# An antibody Fv against glycine cleavage H-protein

The surface this antibody covers on the glycine cleavage H-protein of Lactobacillaceae is a patchwork of strands, loops and a helical stretch. It presents small hydrophobic side chains, several carboxylates and a few basic groups.

Target sequence: MATKNTYFWTKQQADGTIRVGLNDQGRDDLGQVSFIDLPAVGTELTVGGKFISLEAEKAVTDLESPVAGTIVAVNEQLADQPEALSSSDDQQNWIVAVK

Starting Fv: VH: EVQLQESGPSLVKPSQTLSLTCSVTGDSKISDLWSWIRKFPGNKLEYMGYIYDPEHKHYHPSLKSRISITRDTSKNQHYLQLSSVTTEDTATYYCANGILEYWGEGTLVTVSA VL: DIVLTQSPATLSVTPGDSVSLSCRASQSISKYLHWYQQKSHESPRLLIKYASTLESGIPSRFSGSGSGTDFTLSINSVETEDFGMYFCQQNRRTPWTFGGGTKLEIK

The predicted pose of the binder on its target:
């Protein structure tokens, strides 16, 4: 199991949220993602607690949250187009916003 | 213990704006996620929208042009505005908190000429 | 929009019977399915969140199962206070939607 924050970038936003997305290490280690079990708005996250499950070319894995707080936005595109996580563009590979 | 109570008019005429207030009382270890839901005659529930803060909110697409959900944190109140109502907007309106753990008592609003 | 189809529409039982209520989603919603009870003249009450997690204060005779598209609410040994409407609700994708409900009534 990956350690906390191994596969995720986090970025503080001006609106007070923290965006979370898949970083380069995650893309390299996992390969192309074919399925992501996206969380929903309103979910409470804890650091090291349950976050997402992925099915990917090189692994099927459960990943832990790098942040704590309430999910206030989700990149719903990933439900239908999980391959967007393979992009290095943060506008494509973000997963949630947390506050 | 948290209590939610809807208030506002029970009768609104077509083309008017429906305005409802959700008041929150009690010990407040509750989510900042606030929702409005309505129940039509015939037991059909519709999720109208939610607000977490002014920058994180969502409205049902069919209501987007007519709905506004706002909050006043200093008064512990949340508001629903629904403009240009018709008889099809007749329903019991509920406010709710979180992933709908807490619901208000509901208020029946009838839209009639 | 994700459509939730509940069946049966009405379920008539005697107190003491065990029952299962079905909710089927038009596309996968993973575990993001919640169950509510609404009795006459009352507000909905959350019973089960995230498909299978019993809400605090809800009797253990209620349980939920399922993932993906097919979900079940089970009530072991129905009690007289259990009669009323039961709704499922998804929050996986906006707009969040409810099922049409199942009426649990006394036989």
């Amino acid at each position: 199991m990956a350690t906390k924050n191994t596969y995720f970038w986090t970025k503080q936003q001006a609106d007070g949220t923290i965006r979370v997305g898949l970083n380069d290490q995650g893309r390299d280690d996992l390969g192309q993602v074919s399925f992501i079990d996206l969380p929903a708005v309103g979910t409470e996250l804890t650091v090291g607690g349950k976050f997402i499950s992925l099915e990917a070319e090189k692994a099927v894995t459960d990943l832990e949250s790098p942040v704590a707080g309430t999910i206030v936005a989700v990149n719903e595109q990933l439900a239908d187009q999980p391959e967007a996580l393979s992009s290095s563009d943060d506008q494509q590979n973000w997963i949630v916003a947390v506050k | 213990e948290v209590q939610l109570q809807e208030s506002g008019p029970s009768l609104v005429k077509p083309s008017q704006t429906l305005s409802l207030t959700c008041s929150v009382t009690g010990d407040s270890k509750i989510s900042d996620l606030w929702s409005w839901i309505r129940k039509f005659p015939g037991n059909k529930l519709e999720y109208m929208g939610y607000i977490y803060d002014p920058e994180h909110k969502h409205y049902h697409p069919s209501l987007k042009s007519r709905i506004s959900i706002t909050r006043d944190t200093s008064k512990n109140q949340h508001y629903l505005q629904l403009s240009s109502v018709t008889t099809e907007d007749t329903a019991t309106y509920y406010c709710a908190n979180g992933i709908l753990e807490y619901w208000g008592e509901g208020t029946l609003v009838t839209v009639s000429a | 929009d994700i459509v939730l189809t509940q069946s049966p529409a009405t379920l008539s039982v005697t107190p003491g019977d065990s029952v299962s209520l079905s909710c089927r989603a038009s596309q996968s919603i993973s575990k993001y399915l919640h169950w509510y009870q609404q009795k006459s003249h009352e507000s909905p009450r959350l019973l089960i969140k995230y498909a299978s997690t019993l809400e605090s204060g809800i009797p253990s005779r209620f349980s939920g199962s399922g993932s993906g598209t097919d979900f079940t609410l089970s009530i072991n040994s129905v009690e007289t206070e259990d009669f009323g409407m039961y709704f499922c609700q998804q929050n996986r994708r906006t707009p969040w939607t409810f099922g049409g409900g199942t009426k649990l009534e006394i036989k």

Binder residues carry the prefix H: or L: for the heavy or light chain and are numbered sequentially along each chain. Target residues have no prefix. Every structure and outcome here comes from computation, with nothing measured by experiment.

At the start, H:L33, H:Y50 and L:W96 gather around the loop residue V41, while H:Y52 and H:H56 lie against V72 on a strand. The light chain makes polar contacts with D37, E76 and D80. Each trial mutates the parent, meaning the best design so far, and is compared with it.

## Trial 1: L:R92K

L:R92K, in CDR-L3, is predicted to be advantageous. The arginine only grazes the target, whereas lysine forms a salt bridge with D37 and a hydrogen bond to the L38 backbone. Its compact ammonium group probably fits here better than the broad guanidinium. Although some packing against T70, D15 and L38 is lost elsewhere, this design becomes the parent.

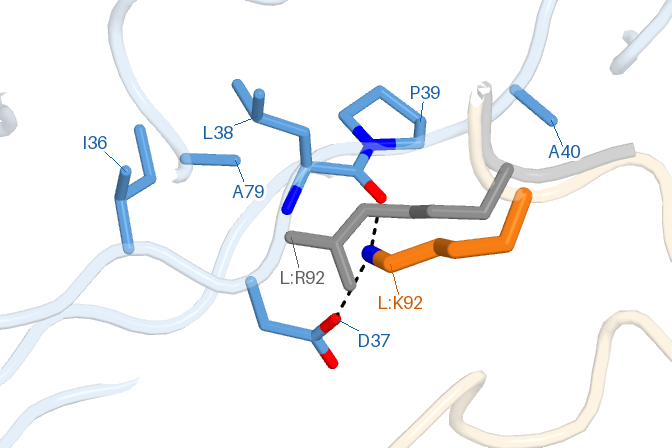
L:R92K, with the old side chain in gray, the new one in orange, and target residues I36, D37, L38, P39, A40 and A79 in blue. In every panel, a dashed line is a polar contact in that particular model; only those that persist from model to model count as bonds in the text.

## Trial 2: L:S30V

With L:S30V in CDR-L1, predicted affinity falls sharply. The serine hydrogen-bonds to D37, which a valine side chain cannot do. Losing that bond is a plausible cause, but the mutant cannot be placed reliably on the target, so its contacts are unknown. The parent stays.

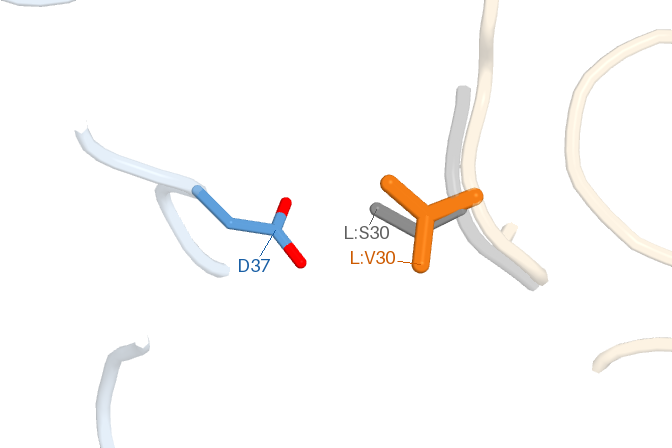
L:S30V beside target residue D37.

## Trial 3: H:K29G

H:K29G, in CDR-H1, is predicted to be tolerated. Neither lysine nor glycine keeps a stable contact with the target, which may explain why removing a whole charged side chain matters so little. The mutation is not kept.

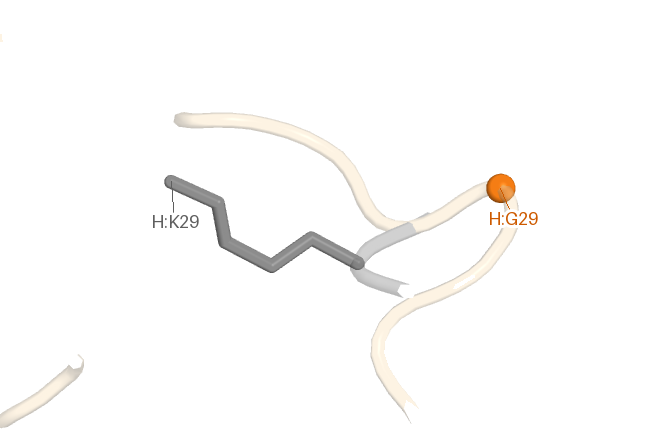
H:K29G, with the old binder superimposed on the new pose and no target residue near enough to draw.

## Trial 4: H:I99V

Predicted affinity is essentially unchanged by H:I99V in CDR-H3. The isoleucine has no persistent contact in this parent, while the shorter valine rests against G42. That small contact apparently adds little, and isoleucine is retained.

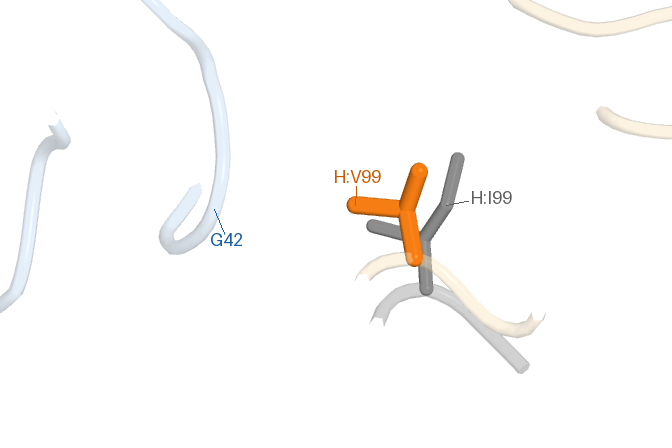
H:I99V beside target residue G42.

## Trial 5: H:Y50E + L:R93N

The pair H:Y50E + L:R93N is predicted to be severely damaging. In the parent, the CDR-H2 tyrosine packs against V41, and the CDR-L3 arginine lies on A79 and forms a salt bridge with D80. The mutant has no trustworthy pose. A carboxylate would suit the hydrophobic V41 poorly, and asparagine cannot supply the arginine's charge, but this trial does not separate the two effects. Both mutations are dropped.

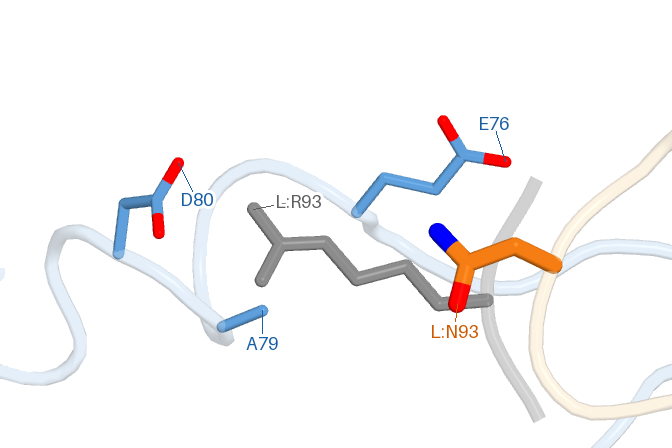
L:R93N with target residues E76, A79 and D80.

## Trial 6: L:K31E

L:K31E, a charge reversal in CDR-L1, is predicted to boost binding. The lysine has no steady partner, while glutamate forms a salt bridge with K50 in a target loop. The gain plausibly comes from offering that basic residue an opposite charge in place of a like one. The mutation is carried forward.

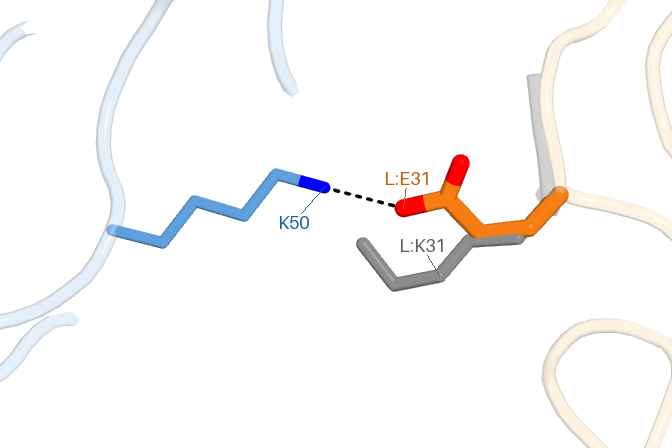
L:K31E beside target residue K50.

## Trial 7: L:S30D

Predicted affinity is far lower with L:S30D. The serine's hydrogen bond to D37 gives way to two carboxylates at close range. Elsewhere, H:D53 approaches the like-charged D15, and L:N91 gains a hydrogen bond to the V41 backbone. Since valine and aspartate both fare badly, this position probably needs a small hydrogen-bond donor for D37. Serine stays.

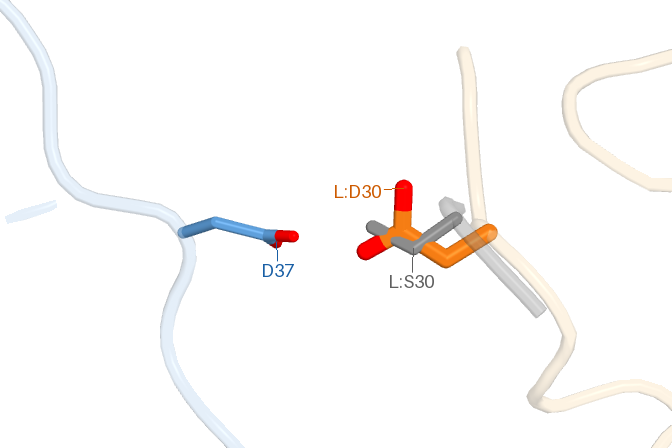
L:S30D beside target residue D37.

## Trial 8: H:E101G

H:E101G, in CDR-H3, leaves predicted affinity about level. Neither residue engages the target consistently. The bond from L:N91 to the V41 backbone appears again without evident benefit, and the parent is unchanged.

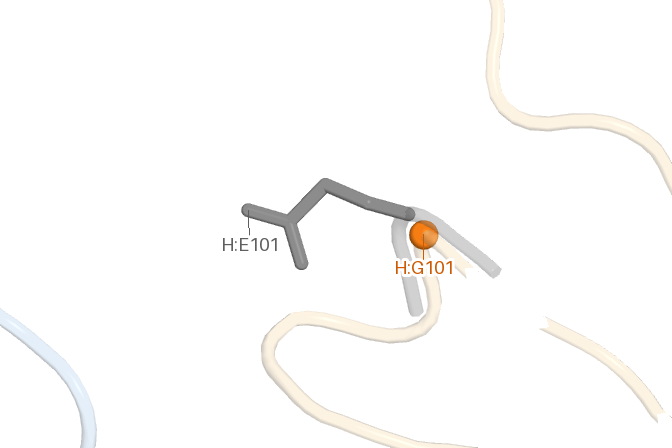
H:E101G, with no target residue close enough to show.

## Trial 9: H:I99T

H:I99T is predicted to be tolerated. Isoleucine only brushes G42 in this parent, and the more polar threonine makes no lasting contact. Together with the valine result, this suggests that the position contributes little, at least among β-branched residues. The mutation is not adopted.

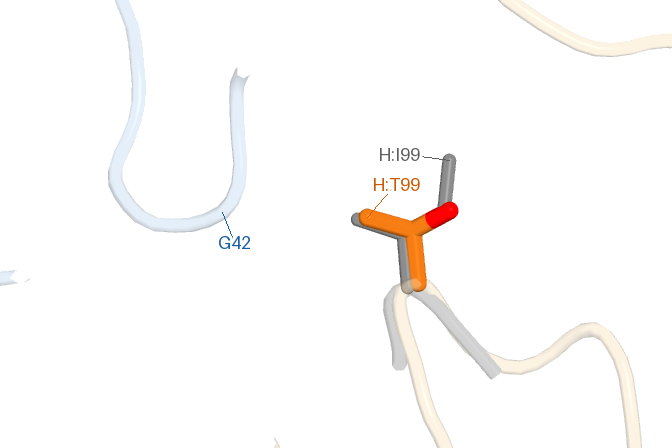
H:I99T beside target residue G42.

## Trial 10: H:Y52E

H:Y52E, in CDR-H2, is predicted to diminish binding. In this parent the tyrosine packs against T70, V72 and K99. Glutamate keeps the V72 contact and forms a salt bridge with K99, but loses T70. Elsewhere, H:I99 meets G42 and L:N91 bonds to the V41 backbone, while H:D53 comes close to D15. The new contacts may fail to repay the lost ring packing and the extra charge in an already acidic loop. The parent stands.

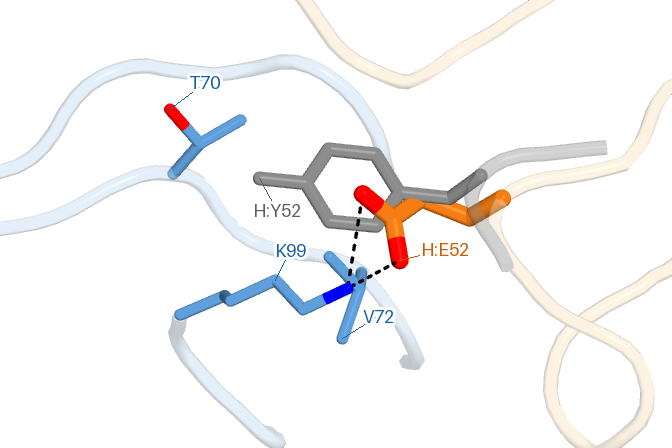
H:Y52E with target residues T70, V72 and K99.

## Trial 11: H:I99V + L:R93A

With H:I99V + L:R93A, predicted affinity falls. Valine sits more fully against G42 than isoleucine does. Alanine, however, gives up the arginine's packing on A79 and its salt bridge with D80, and merely skims E76. Because H:I99V alone is neutral in an earlier parent, the missing arginine is the likelier cause. Neither mutation is kept.

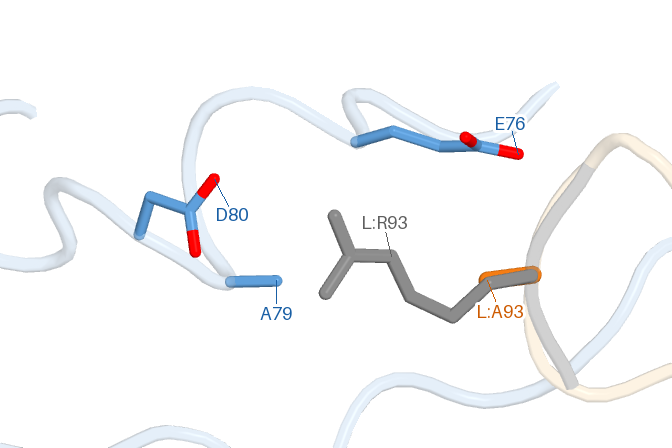
L:R93A with target residues E76, A79 and D80.

## Trial 12: H:L33F + H:Y52V

With H:L33F + H:Y52V, predicted affinity rises. In CDR-H1, a leucine that only lightly touches V41 and G42 becomes a phenylalanine that packs against both and reaches V72. In CDR-H2, valine surrenders the tyrosine's packing on T70, V72 and K99, leaving a glancing contact with V72. L:N91 also gains its bond to the V41 backbone.

One reading is that the smaller residue makes room for a ring better placed to span the target's two valines, although neither mutation is tested alone. Both enter the parent.

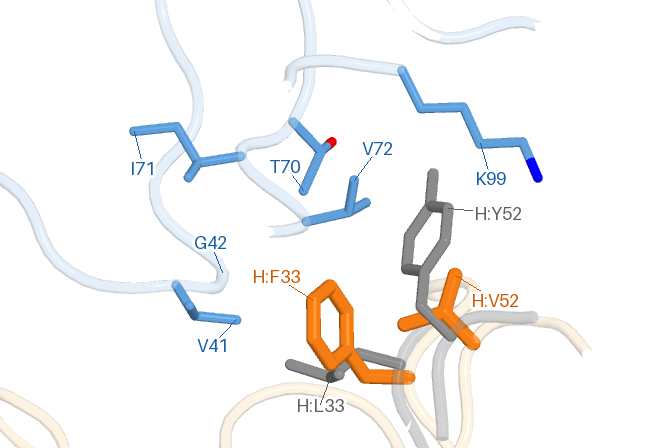
H:L33F + H:Y52V with target residues V41, G42, T70, I71, V72 and K99.

## Trial 13: H:D53E

H:D53E, in CDR-H2, makes little difference to predicted affinity. The aspartate's salt bridge with K99 is replaced by a hydrogen bond from the glutamate's backbone. Meanwhile H:D32 takes up a salt bridge with K99, and H:H56 hydrogen-bonds to D15. These exchanges appear to balance, and aspartate is retained.

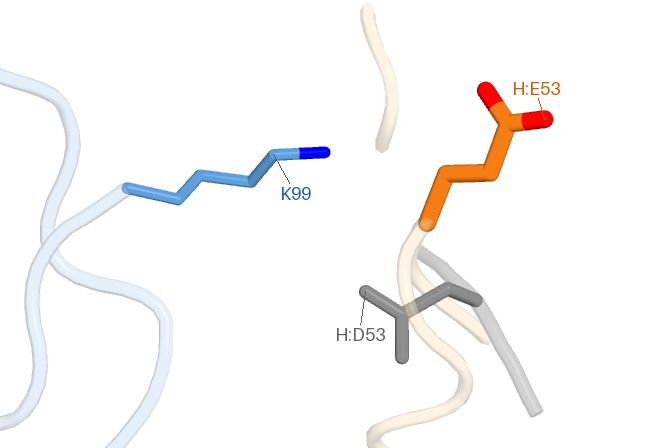
H:D53E beside target residue K99.

## Trial 14: L:R93N

L:R93N on its own is predicted to be damaging. The arginine's salt bridge with D80 disappears, and the shorter, neutral asparagine finds no stable partner. The neighbouring L:T94 also loses its backbone hydrogen bond to E76, suggesting that arginine helps hold CDR-L3 against the acidic helical stretch. The parent keeps its arginine.

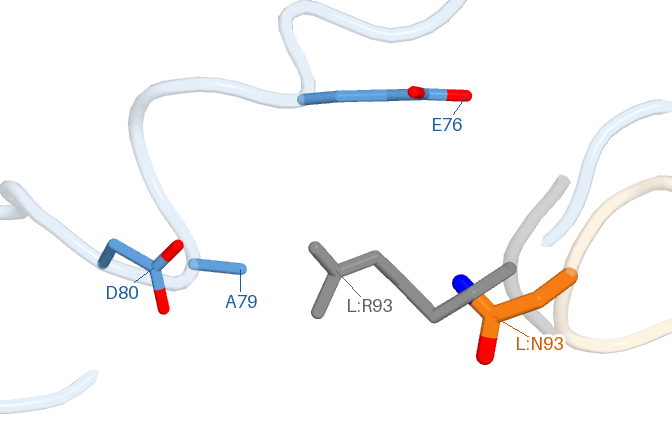
L:R93N with target residues E76, A79 and D80.

## Trial 15: H:H56Y + H:K57L

Predicted affinity is higher with H:H56Y + H:K57L, both in CDR-H2. Histidine packs only against V72, whereas tyrosine covers D15, T17, V72 and A73 and hydrogen-bonds to D15 and T17. Neither lysine nor leucine at H:57 makes steady contact. Nearby, K99 gains a salt bridge with H:D32 and a hydrogen bond with the H:D53 backbone, H:V52 settles on V72, and H:E55 no longer sits close to D15.

The contacts point to tyrosine, whose ring and hydroxyl suit a partly polar surface, but an indirect contribution from leucine cannot be excluded. The pair is carried forward.

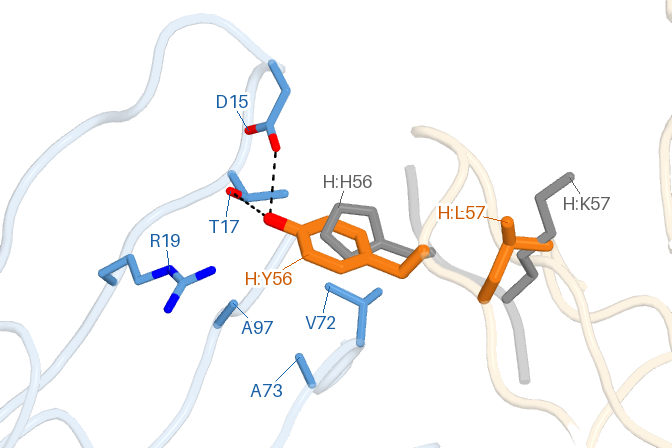
H:H56Y + H:K57L with target residues D15, T17, R19, V72, A73 and A97.

## Trial 16: H:Y56N + L:R93I

H:Y56N + L:R93I is predicted to diminish binding greatly. Of the tyrosine's contacts, asparagine retains only V72. Isoleucine replaces none of the arginine's, which here include salt bridges with E76 and D80 and packing on A79. In addition, H:D32 and H:D53 release K99, H:P54 leaves D15, and H:E55 returns close to that carboxylate. Weakening two separate patches probably explains the size of the fall, though the share of each is unknown. Neither mutation is adopted.

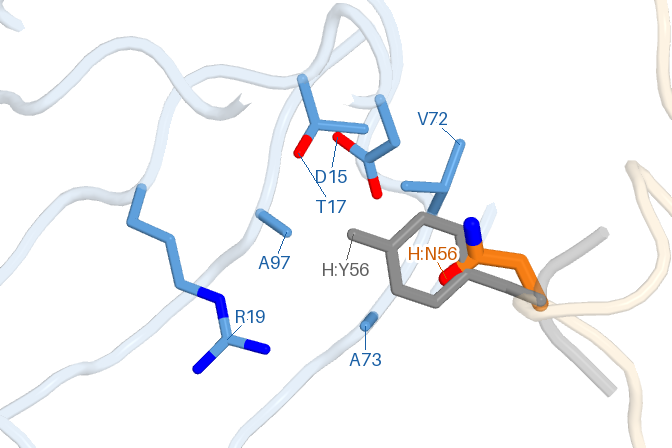
H:Y56N with target residues D15, T17, R19, V72, A73 and A97.

## The final design

The best design is that of trial 15, carrying H:L33F + H:Y52V + H:H56Y + H:K57L + L:K31E + L:R92K. Its predicted affinity is far higher than that of the starting Fv, and its interface is modelled with moderate confidence.

Final Fv: VH: EVQLQESGPSLVKPSQTLSLTCSVTGDSKISDFWSWIRKFPGNKLEYMGYIVDPEYLHYHPSLKSRISITRDTSKNQHYLQLSSVTTEDTATYYCANGILEYWGEGTLVTVSA VL: DIVLTQSPATLSVTPGDSVSLSCRASQSISEYLHWYQQKSHESPRLLIKYASTLESGIPSRFSGSGSGTDFTLSINSVETEDFGMYFCQQNKRTPWTFGGGTKLEIK

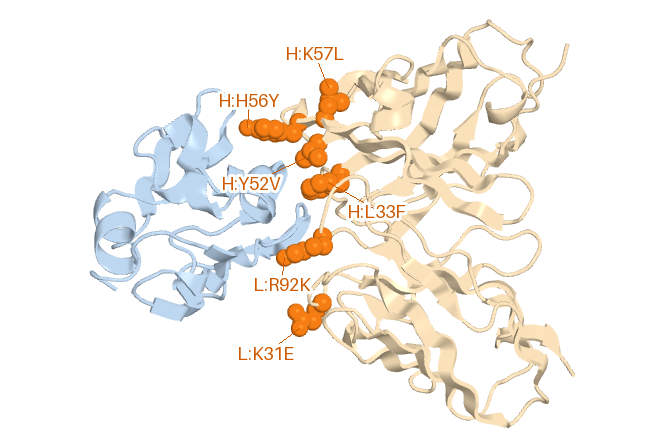
The final complex, with the target in pale blue, the binder in pale orange, and side chains that differ from the start as orange spheres.

## What this target wants from a binder

The predictions favor aromatic cover over V41, G42 and V72. H:Y50 and L:W96 lie against V41, and H:F33, accompanied by a small hydrophobic residue at H:52, reaches across to T70 and V72. Where this patch meets D15 and T17, they favor tyrosine at H:56, which can both pack and hydrogen-bond, although it is seen only alongside H:L57.

On the acidic side, they favor hydrogen-bond donors and positive charge: serine at L:30 and lysine at L:92 for D37, and arginine at L:93, supported by L:T94, for E76 and D80. The target's lysines take acidic partners. H:D32 pairs with K99, and glutamate is favored at L:31, though its bridge to K50 is not among the final contacts.

The mutations tried at H:29, H:53, H:99 and H:101 change little. By these predictions, the changes to avoid are removing the hydroxyl at L:30, replacing the arginine at L:93 with a shorter neutral residue, and putting a carboxylate beside D37 or against the hydrophobic patch, even where it gains a salt bridge.